Q: The target is a GYD domain-containing protein from Chloroflexota: MSYYLTQASYSSEAWMAQIKNPENRFEKLRPMLDGHGVEIIQAFFAFGEYDLVIIFSAPDEKTIASVLMTVAGSGAISQMKTTALMAIEEGIDALKAAGSVNYSPPTAN

The starting binder is a nanobody: QVQLQESGGGLVQAGGSLRLSCAASGSISNILQLGWYRQAPGKLRELVAAILGNGSIYYADSVKGRFTISRDNAKNTVYLQMNSLKAEDTAVYYCNALDPEDGEFENYWGQGTQVTVSS

This is the structural model for those sequences.
Amino acid sequence: MSYYLTQASYSSEAWMAQIKNPENRFEKLRPMLDGHGVEIIQAFFAFGEYDLVIIFSAPDEKTIASVLMTVAGSGAISQMKTTALMAIEEGIDALKAAGSVNYSPPTAN
Amino acid sequence: QVQLQESGGGLVQAGGSLRLSCAASGSISNILQLGWYRQAPGKLRELVAAILGNGSIYYADSVKGRFTISRDNAKNTVYLQMNSLKAEDTAVYYCNALDPEDGEFENYWGQGTQVTVSS
């Protein structure tokens, strides 16, 4: 399982629907998300360039991309940016691996 | 409003084939996902196959290579061709359409059609 950060904004039409009938829109997506093995870890309204911040887990990048591109094409989302995440411990392991490569800096003080 | 009606279920011997049909009444032209779920007694509902709005096709690992999803836009119908059926494919099969109308997501479900695979 891999993790992804999605930042998204509602279209004007989607905002009007939310104001008229406030509810958790993610629950209506749940059958689709569950079917593809995509889970919402956390979701928040945001105050800034984007309206929503969501952390997903998904089996792989192709799966989450297909699901999110489909949602983005629905007309409910005016912009969307998704970033693949790496756990801090995995990042530290990568740093240790880089440090074990036999590399001499071109300049040393 | 979309209404979905499945047909084509029944009893079949292992190794056999069935073709499920799902006729839609109402527009399905702007659908996020159009596909088939199944639920066996005492188990959670699972997605079997789907056509996403972007044209991508999904199959569950358990059915890859055996099942084929297709749609006929002229007939407003989605199909599931099920080949090389196994006992574990026994379930009620539901047609589903996820509609993103006006910034809201709405799921439409058929009544289900029973598929029974005898060994």
């Amino acid at each position: 399982m891999s993790y992804y950060l999605t930042q998204a904004s509602y279209s004007s039409e989607a905002w009007m629907a939310q104001i008229k009938n406030p509810e958790n829109r993610f629950e209506k997506l749940r059958p689709m998300l569950d079917g593809h093995g995509v889970e919402i870890i956390q979701a928040f309204f945001a105050f800034g360039e984007y309206d929503l911040v969501i952390i997903f887990s998904a089996p792989d990048e192709k799966t989450i991309a297909s699901v999110l591109m489909t949602v983005a094409g629905s007309g409910a989302i005016s912009q969307m940016k998704t970033t693949a995440l790496m756990a801090i411990e995995e990042g530290i392991d990568a740093l240790k691996a880089a440090g074990s490569v036999n590399y001499s800096p071109p300049t040393a003080n | 409003q979309v209404q979905l009606q499945e047909s084509g279920g029944g009893l079949v011997q292992a190794g056999g084939s069935l073709r499920l049909s799902c006729a839609a009444s109402g527009s399905i032209s702007n659908i996020l996902q159009l596909g088939w779920y199944r639920q066996a007694p005492g188990k959670l509902r699972e997605l079997v196959a789907a056509i996403l709005g972007n044209g991508s096709i999904y199959y569950a690992d358990s059915v890859k290579g055996r099942f084929t999803i297709s749609r006929d836009n002229a007939k407003n119908t989605v199909y599931l061709q099920m080949n090389s059926l196994k006992a574990e494919d026994t379930a009620v099969y539901y047609c589903n359409a996820l509609d993103p109308e006006d910034g809201e997501f709405e799921n439409y479900w058929g009544q289900g059609t029973q598929v029974t695979v005898s060994s």

How does it sit?

A: With each chain numbered sequentially, CDR3 lies along the target's helical residues Arg25 to Met32 and reaches Ser74 and Ala76. CDR1 meets target Thr70, Val71 and Ser74, while CDR2 and the framework cover Pro31, Gly35 and His36. These structures are computed, so every effect on binding is a prediction, not a measurement.

Q: What does Pro100→Lys do in the binder's CDR3?

A: It makes binding less likely, by the model. Proline rests against target Ser74, whereas the lysine variant cannot be placed reliably, leaving its contacts unknown.

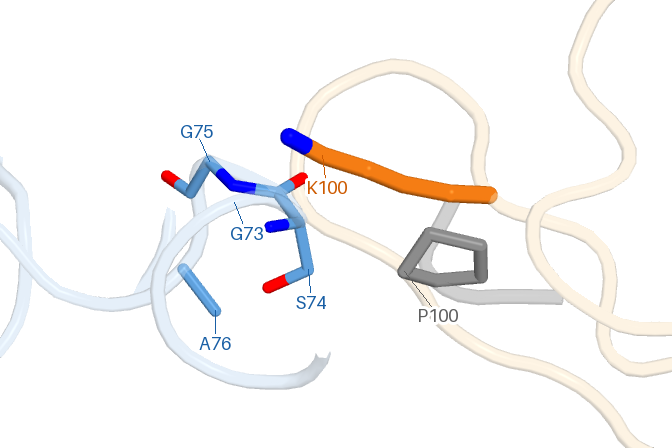
Pro100→Lys overlaid on the starting pose near target Ser74 and Ala76, with the old side chain gray, the new orange and target residues blue. Only one of the repeated predictions is pictured each time, with dashes for its possible hydrogen bonds; the discussion ignores those that don't recur across predictions.

Q: And Glu104→Asp, in the same loop?

A: This variant is more likely to bind and becomes the parent, the design that further mutations build on. Both acids lie against target Arg25, near the like-charged Glu23, but aspartate adds salt bridges to Arg25 and Lys28. Its shorter reach seems to position the charge better.

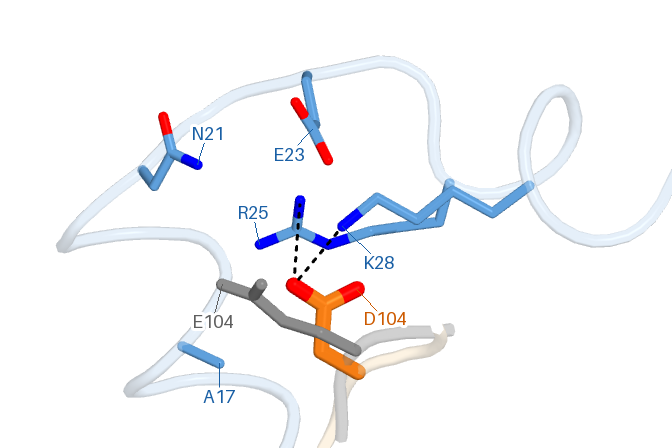
Glu104→Asp beside target Glu23, Arg25 and Lys28.

Q: What about Asn107→Glu in CDR3?

A: Predicted binding becomes far less likely. Asparagine hydrogen-bonds to the backbone of target Lys28, and the variant has no dependable pose. Glutamate's side chain cannot donate a hydrogen bond, which may be why.

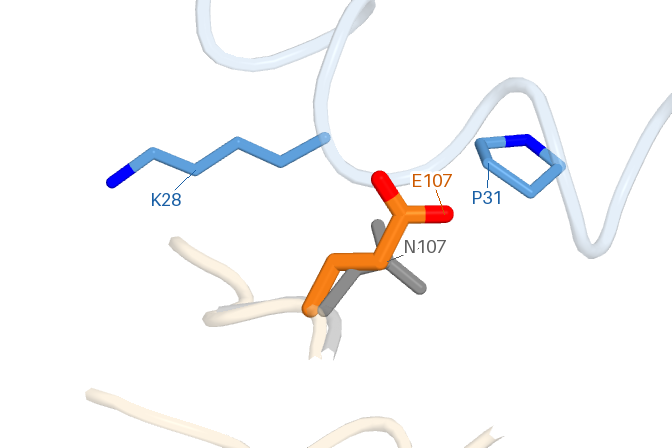
Asn107→Glu overlaid on the parent's pose near target Lys28 and Pro31.

Q: How does CDR3's Asp102→Asn fare?

A: The modeled odds are about the same, so the parent stays. Either residue only grazes target Glu13 and Ala17. Binder Asp104 loses its Arg25 packing and Lys28 salt bridge without evident cost.

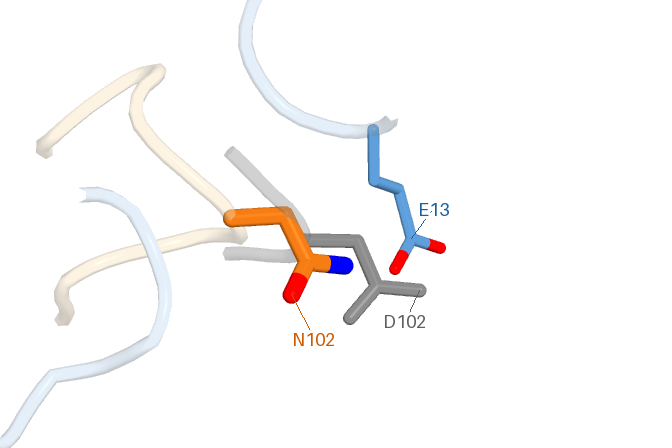
Asp102→Asn near target Glu13.

Q: What happens with Phe105→Trp, also in CDR3?

A: The model finds it more likely to bind, and it is carried forward. Phenylalanine contacts target Lys28, Leu29, Ser74 and Ala76. Tryptophan keeps the backbone hydrogen bond to Lys28, extends the packing to Arg25, Val71 and Ile77, and hydrogen-bonds to Ser74. The larger ring appears to fill this mostly nonpolar pocket better.

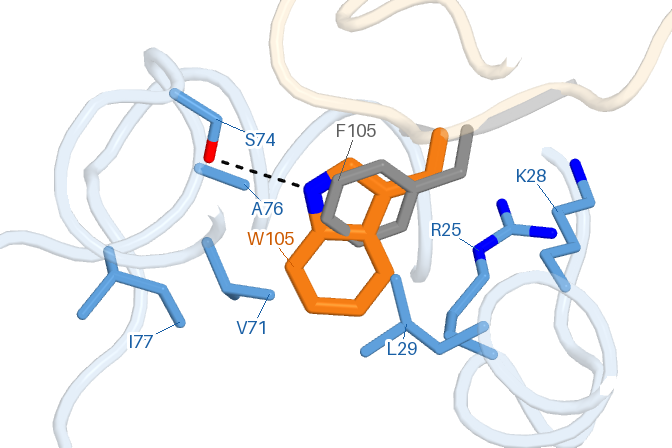
Phe105→Trp among target Arg25, Leu29, Val71, Ser74 and Ile77.

Q: And Trp105→Glu?

A: It is less likely to bind, by the model. Glutamate forms a salt bridge with target Arg25 and still touches Leu29, but gives up Val71, Ala76 and Ile77. Charge pairing apparently cannot repay the lost nonpolar contact.

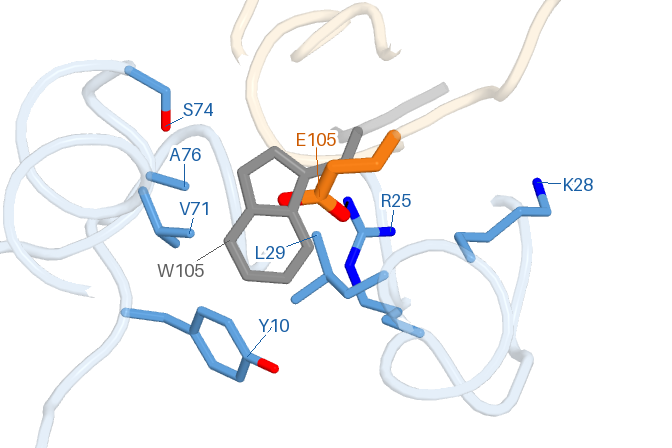
Trp105→Glu near target Arg25, Leu29 and Val71.

Q: What about Trp105→Ile?

A: The predicted chance of binding falls. Isoleucine touches target Leu29 and Ser74 but lacks tryptophan's wider reach and Ser74 hydrogen bond, suggesting that being hydrophobic is not enough.

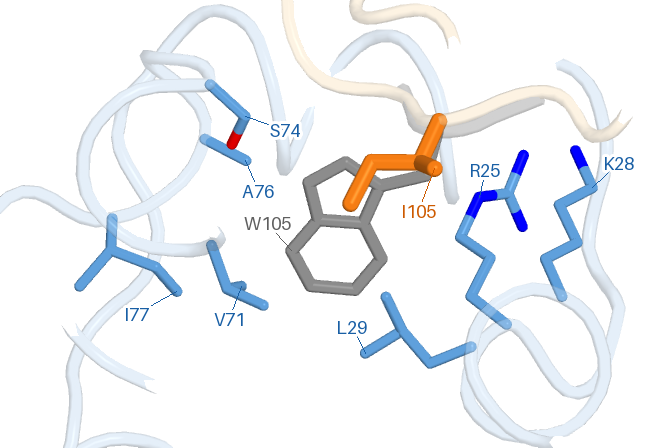
Trp105→Ile near target Leu29, Ser74 and Ile77.

Q: What does Leu98→Ile do in CDR3?

A: Binding is modeled as less likely. Both isomers lean on target Met32, but binder Leu32 loses target Ser74, and binder Trp105 loses its backbone bond to Lys28. Branching nearer the backbone may shift the loops, though contacts are also gained elsewhere and the cause is uncertain.

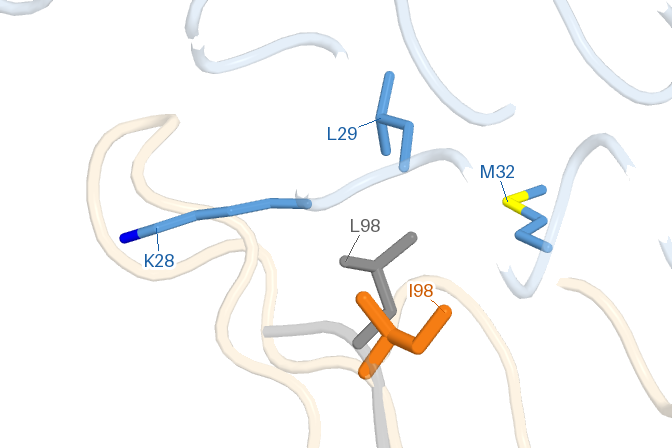
Leu98→Ile beside target Lys28, Leu29 and Met32.

Q: How about Pro100→Tyr?

A: By the model it is more likely to bind, making it the new parent. Where proline meets only target Ser74, tyrosine also covers Gly75 and Ala76 and hydrogen-bonds to Glu13 and the Gly75 backbone. A flat ring with a polar tip may suit this loop better than proline or flexible lysine.

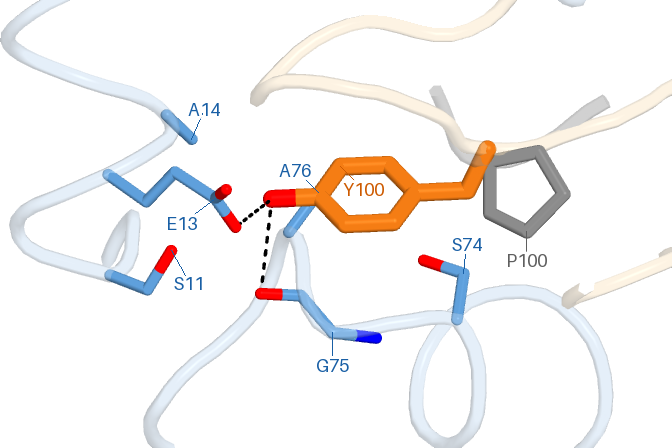
Pro100→Tyr with target Glu13, Ser74, Gly75 and Ala76.

Q: In CDR2, what comes of Leu52→Tyr?

A: That variant is predicted less likely to bind. Leucine nestles against target His36 and Ser66. Tyrosine trades this for a hydrogen bond to His36, while binder Gln33 loses its own bond to that histidine. The ring may be too bulky here.

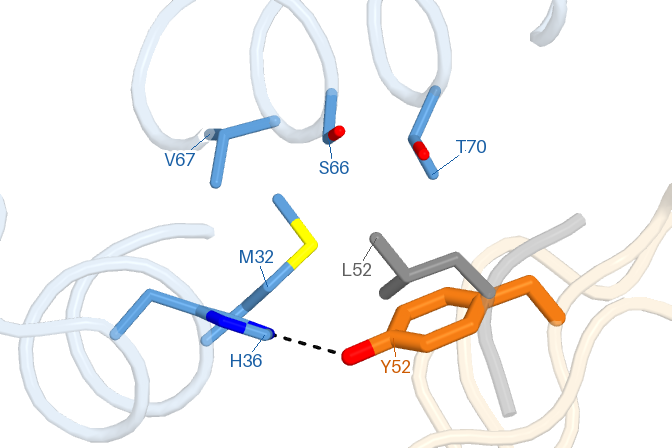
Leu52→Tyr near target His36 and Ser66.

Q: And Gly53→Ser next door?

A: The modeled likelihood hardly moves, and glycine stays. Both residues merely brush target Thr70. Binder Asn54 gains hydrogen bonding to target Ser66, perhaps offsetting packing lost at binder Leu32, Leu52 and Trp105.

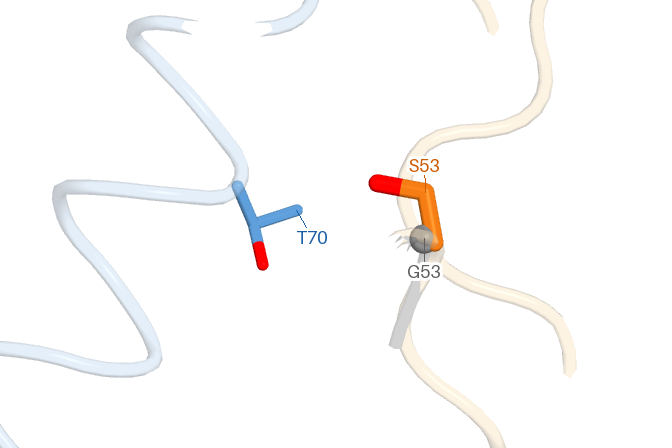
Gly53→Ser beside target Thr70.

Q: What does Leu32→Asp do in CDR1?

A: It leaves the nanobody far less likely to bind, by the model. Leucine sits against target Thr70, Val71 and Ser74, and no trustworthy pose emerges with aspartate. Burying a charge on that uncharged patch is probably costly.

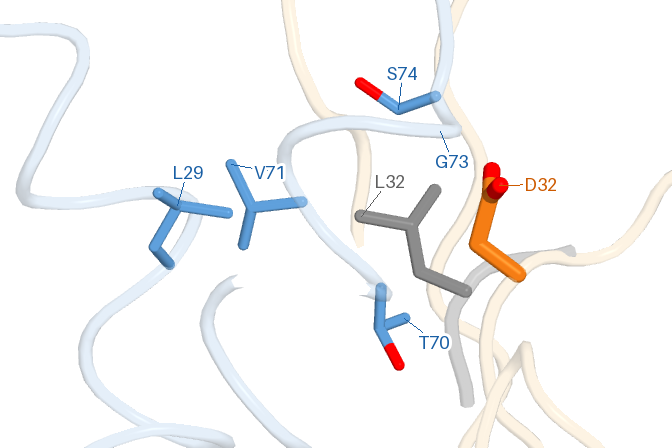
Leu32→Asp overlaid on the parent's pose near target Thr70, Val71 and Ser74.

Q: How does Leu52→Thr fare?

A: The model rates binding less likely. Threonine loses leucine's contacts with target His36 and Ser66 and only skims Thr70. Taken with tyrosine, this suggests a site for a medium-sized nonpolar side chain.

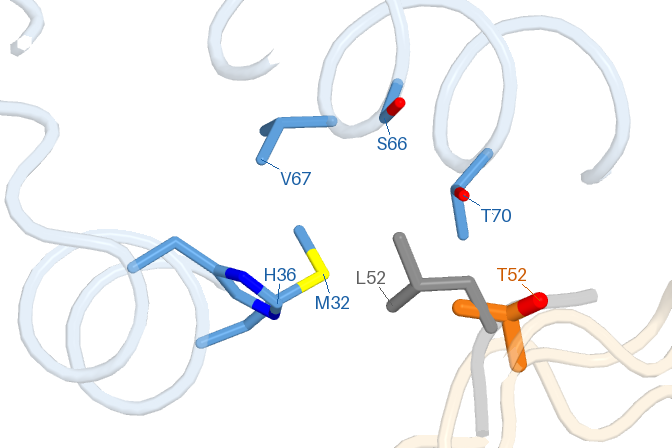
Leu52→Thr near target His36, Ser66 and Thr70.

Q: What about Asn107→Arg?

A: Binding is far less likely in the prediction. With no reliable placement, the fate of the bond to target Lys28's backbone is unknown. Since both charges fare badly, the position probably favors asparagine's small, neutral amide.

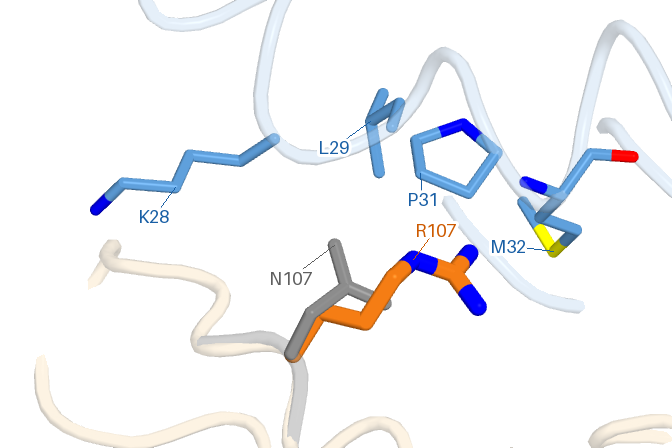
Asn107→Arg overlaid on the parent's pose near target Lys28 and Pro31.

Q: And Trp105→Ile, now that the parent carries Tyr100?

A: Against this parent it is far less likely to bind, by the model. Packing shrinks to target Lys28 and Leu29, and binder Tyr100 loses its hydrogen bonds to Glu13 and Gly75. Tryptophan may therefore help hold the tyrosine in place.

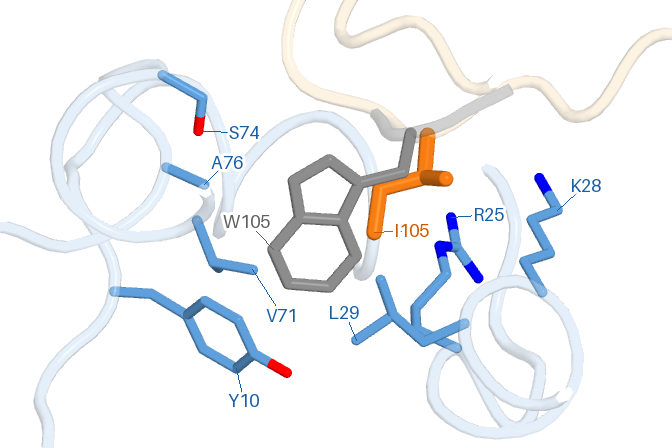
Trp105→Ile among target Lys28, Leu29, Val71 and Ala76.

Q: What happens with Leu32→Thr?

A: The modeled chance of binding drops steeply. Threonine loses target Val71 and scarcely reaches Thr70 and Ser74, while binder Tyr100 loses its hydrogen bonds. Threonine is uncharged, so missing nonpolar bulk could explain both this result and aspartate's.

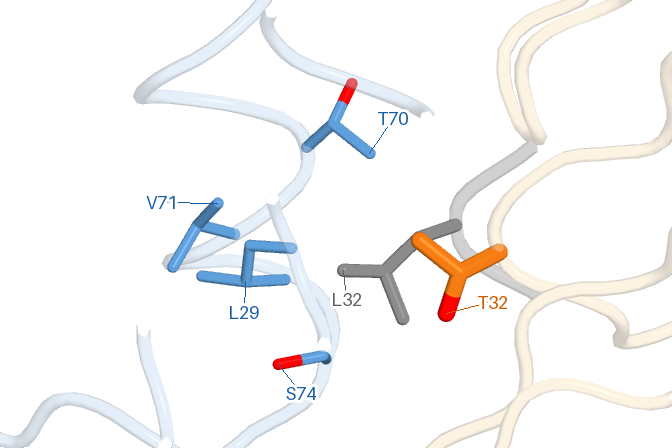
Leu32→Thr near target Thr70, Val71 and Ser74.

Q: Which design comes out best overall?

A: The one combining Glu104→Asp, Phe105→Trp and Pro100→Tyr: QVQLQESGGGLVQAGGSLRLSCAASGSISNILQLGWYRQAPGKLRELVAAILGNGSIYYADSVKGRFTISRDNAKNTVYLQMNSLKAEDTAVYYCNALDYEDGDWENYWGQGTQVTVSS

By the model it is far more likely to bind than the starting design, though confidence in its interface is moderate.

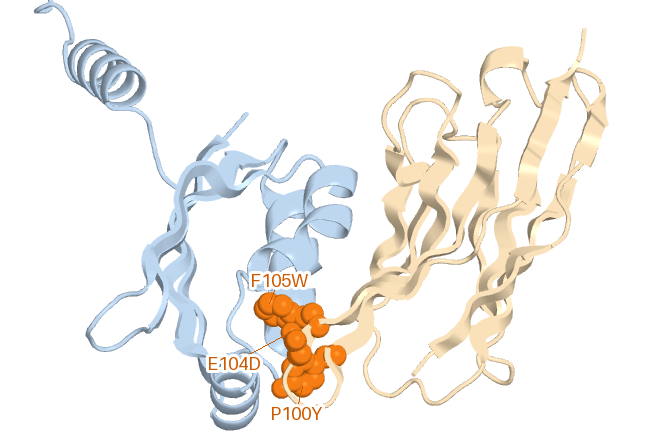
The final complex, with the target pale blue, the binder pale orange and the mutated side chains Tyr100, Asp104 and Trp105 as orange spheres.

Q: What does this target want from a binder?

A: The predictions favor large aromatics that can also hydrogen-bond: binder Trp105 in the pocket by target Leu29 and Val71, and binder Tyr100 across target Ser74 to Ala76. They favor a short acid at binder position 104, facing target Arg25 and Lys28, and a neutral amide at 107 for the Lys28 backbone. Leucine is preferred at binder positions 32, 52 and 98, against target Val71, His36 and Met32 respectively. The binder's peripheral positions 53 and 102 tolerate the mild mutations tried.

They disfavor lysine at 100, smaller side chains at 105, isoleucine at 98, and tyrosine or threonine at 52. The steepest predicted losses come from short polar residues at 32, longer charged ones at 107, and isoleucine at 105 once Tyr100 is present.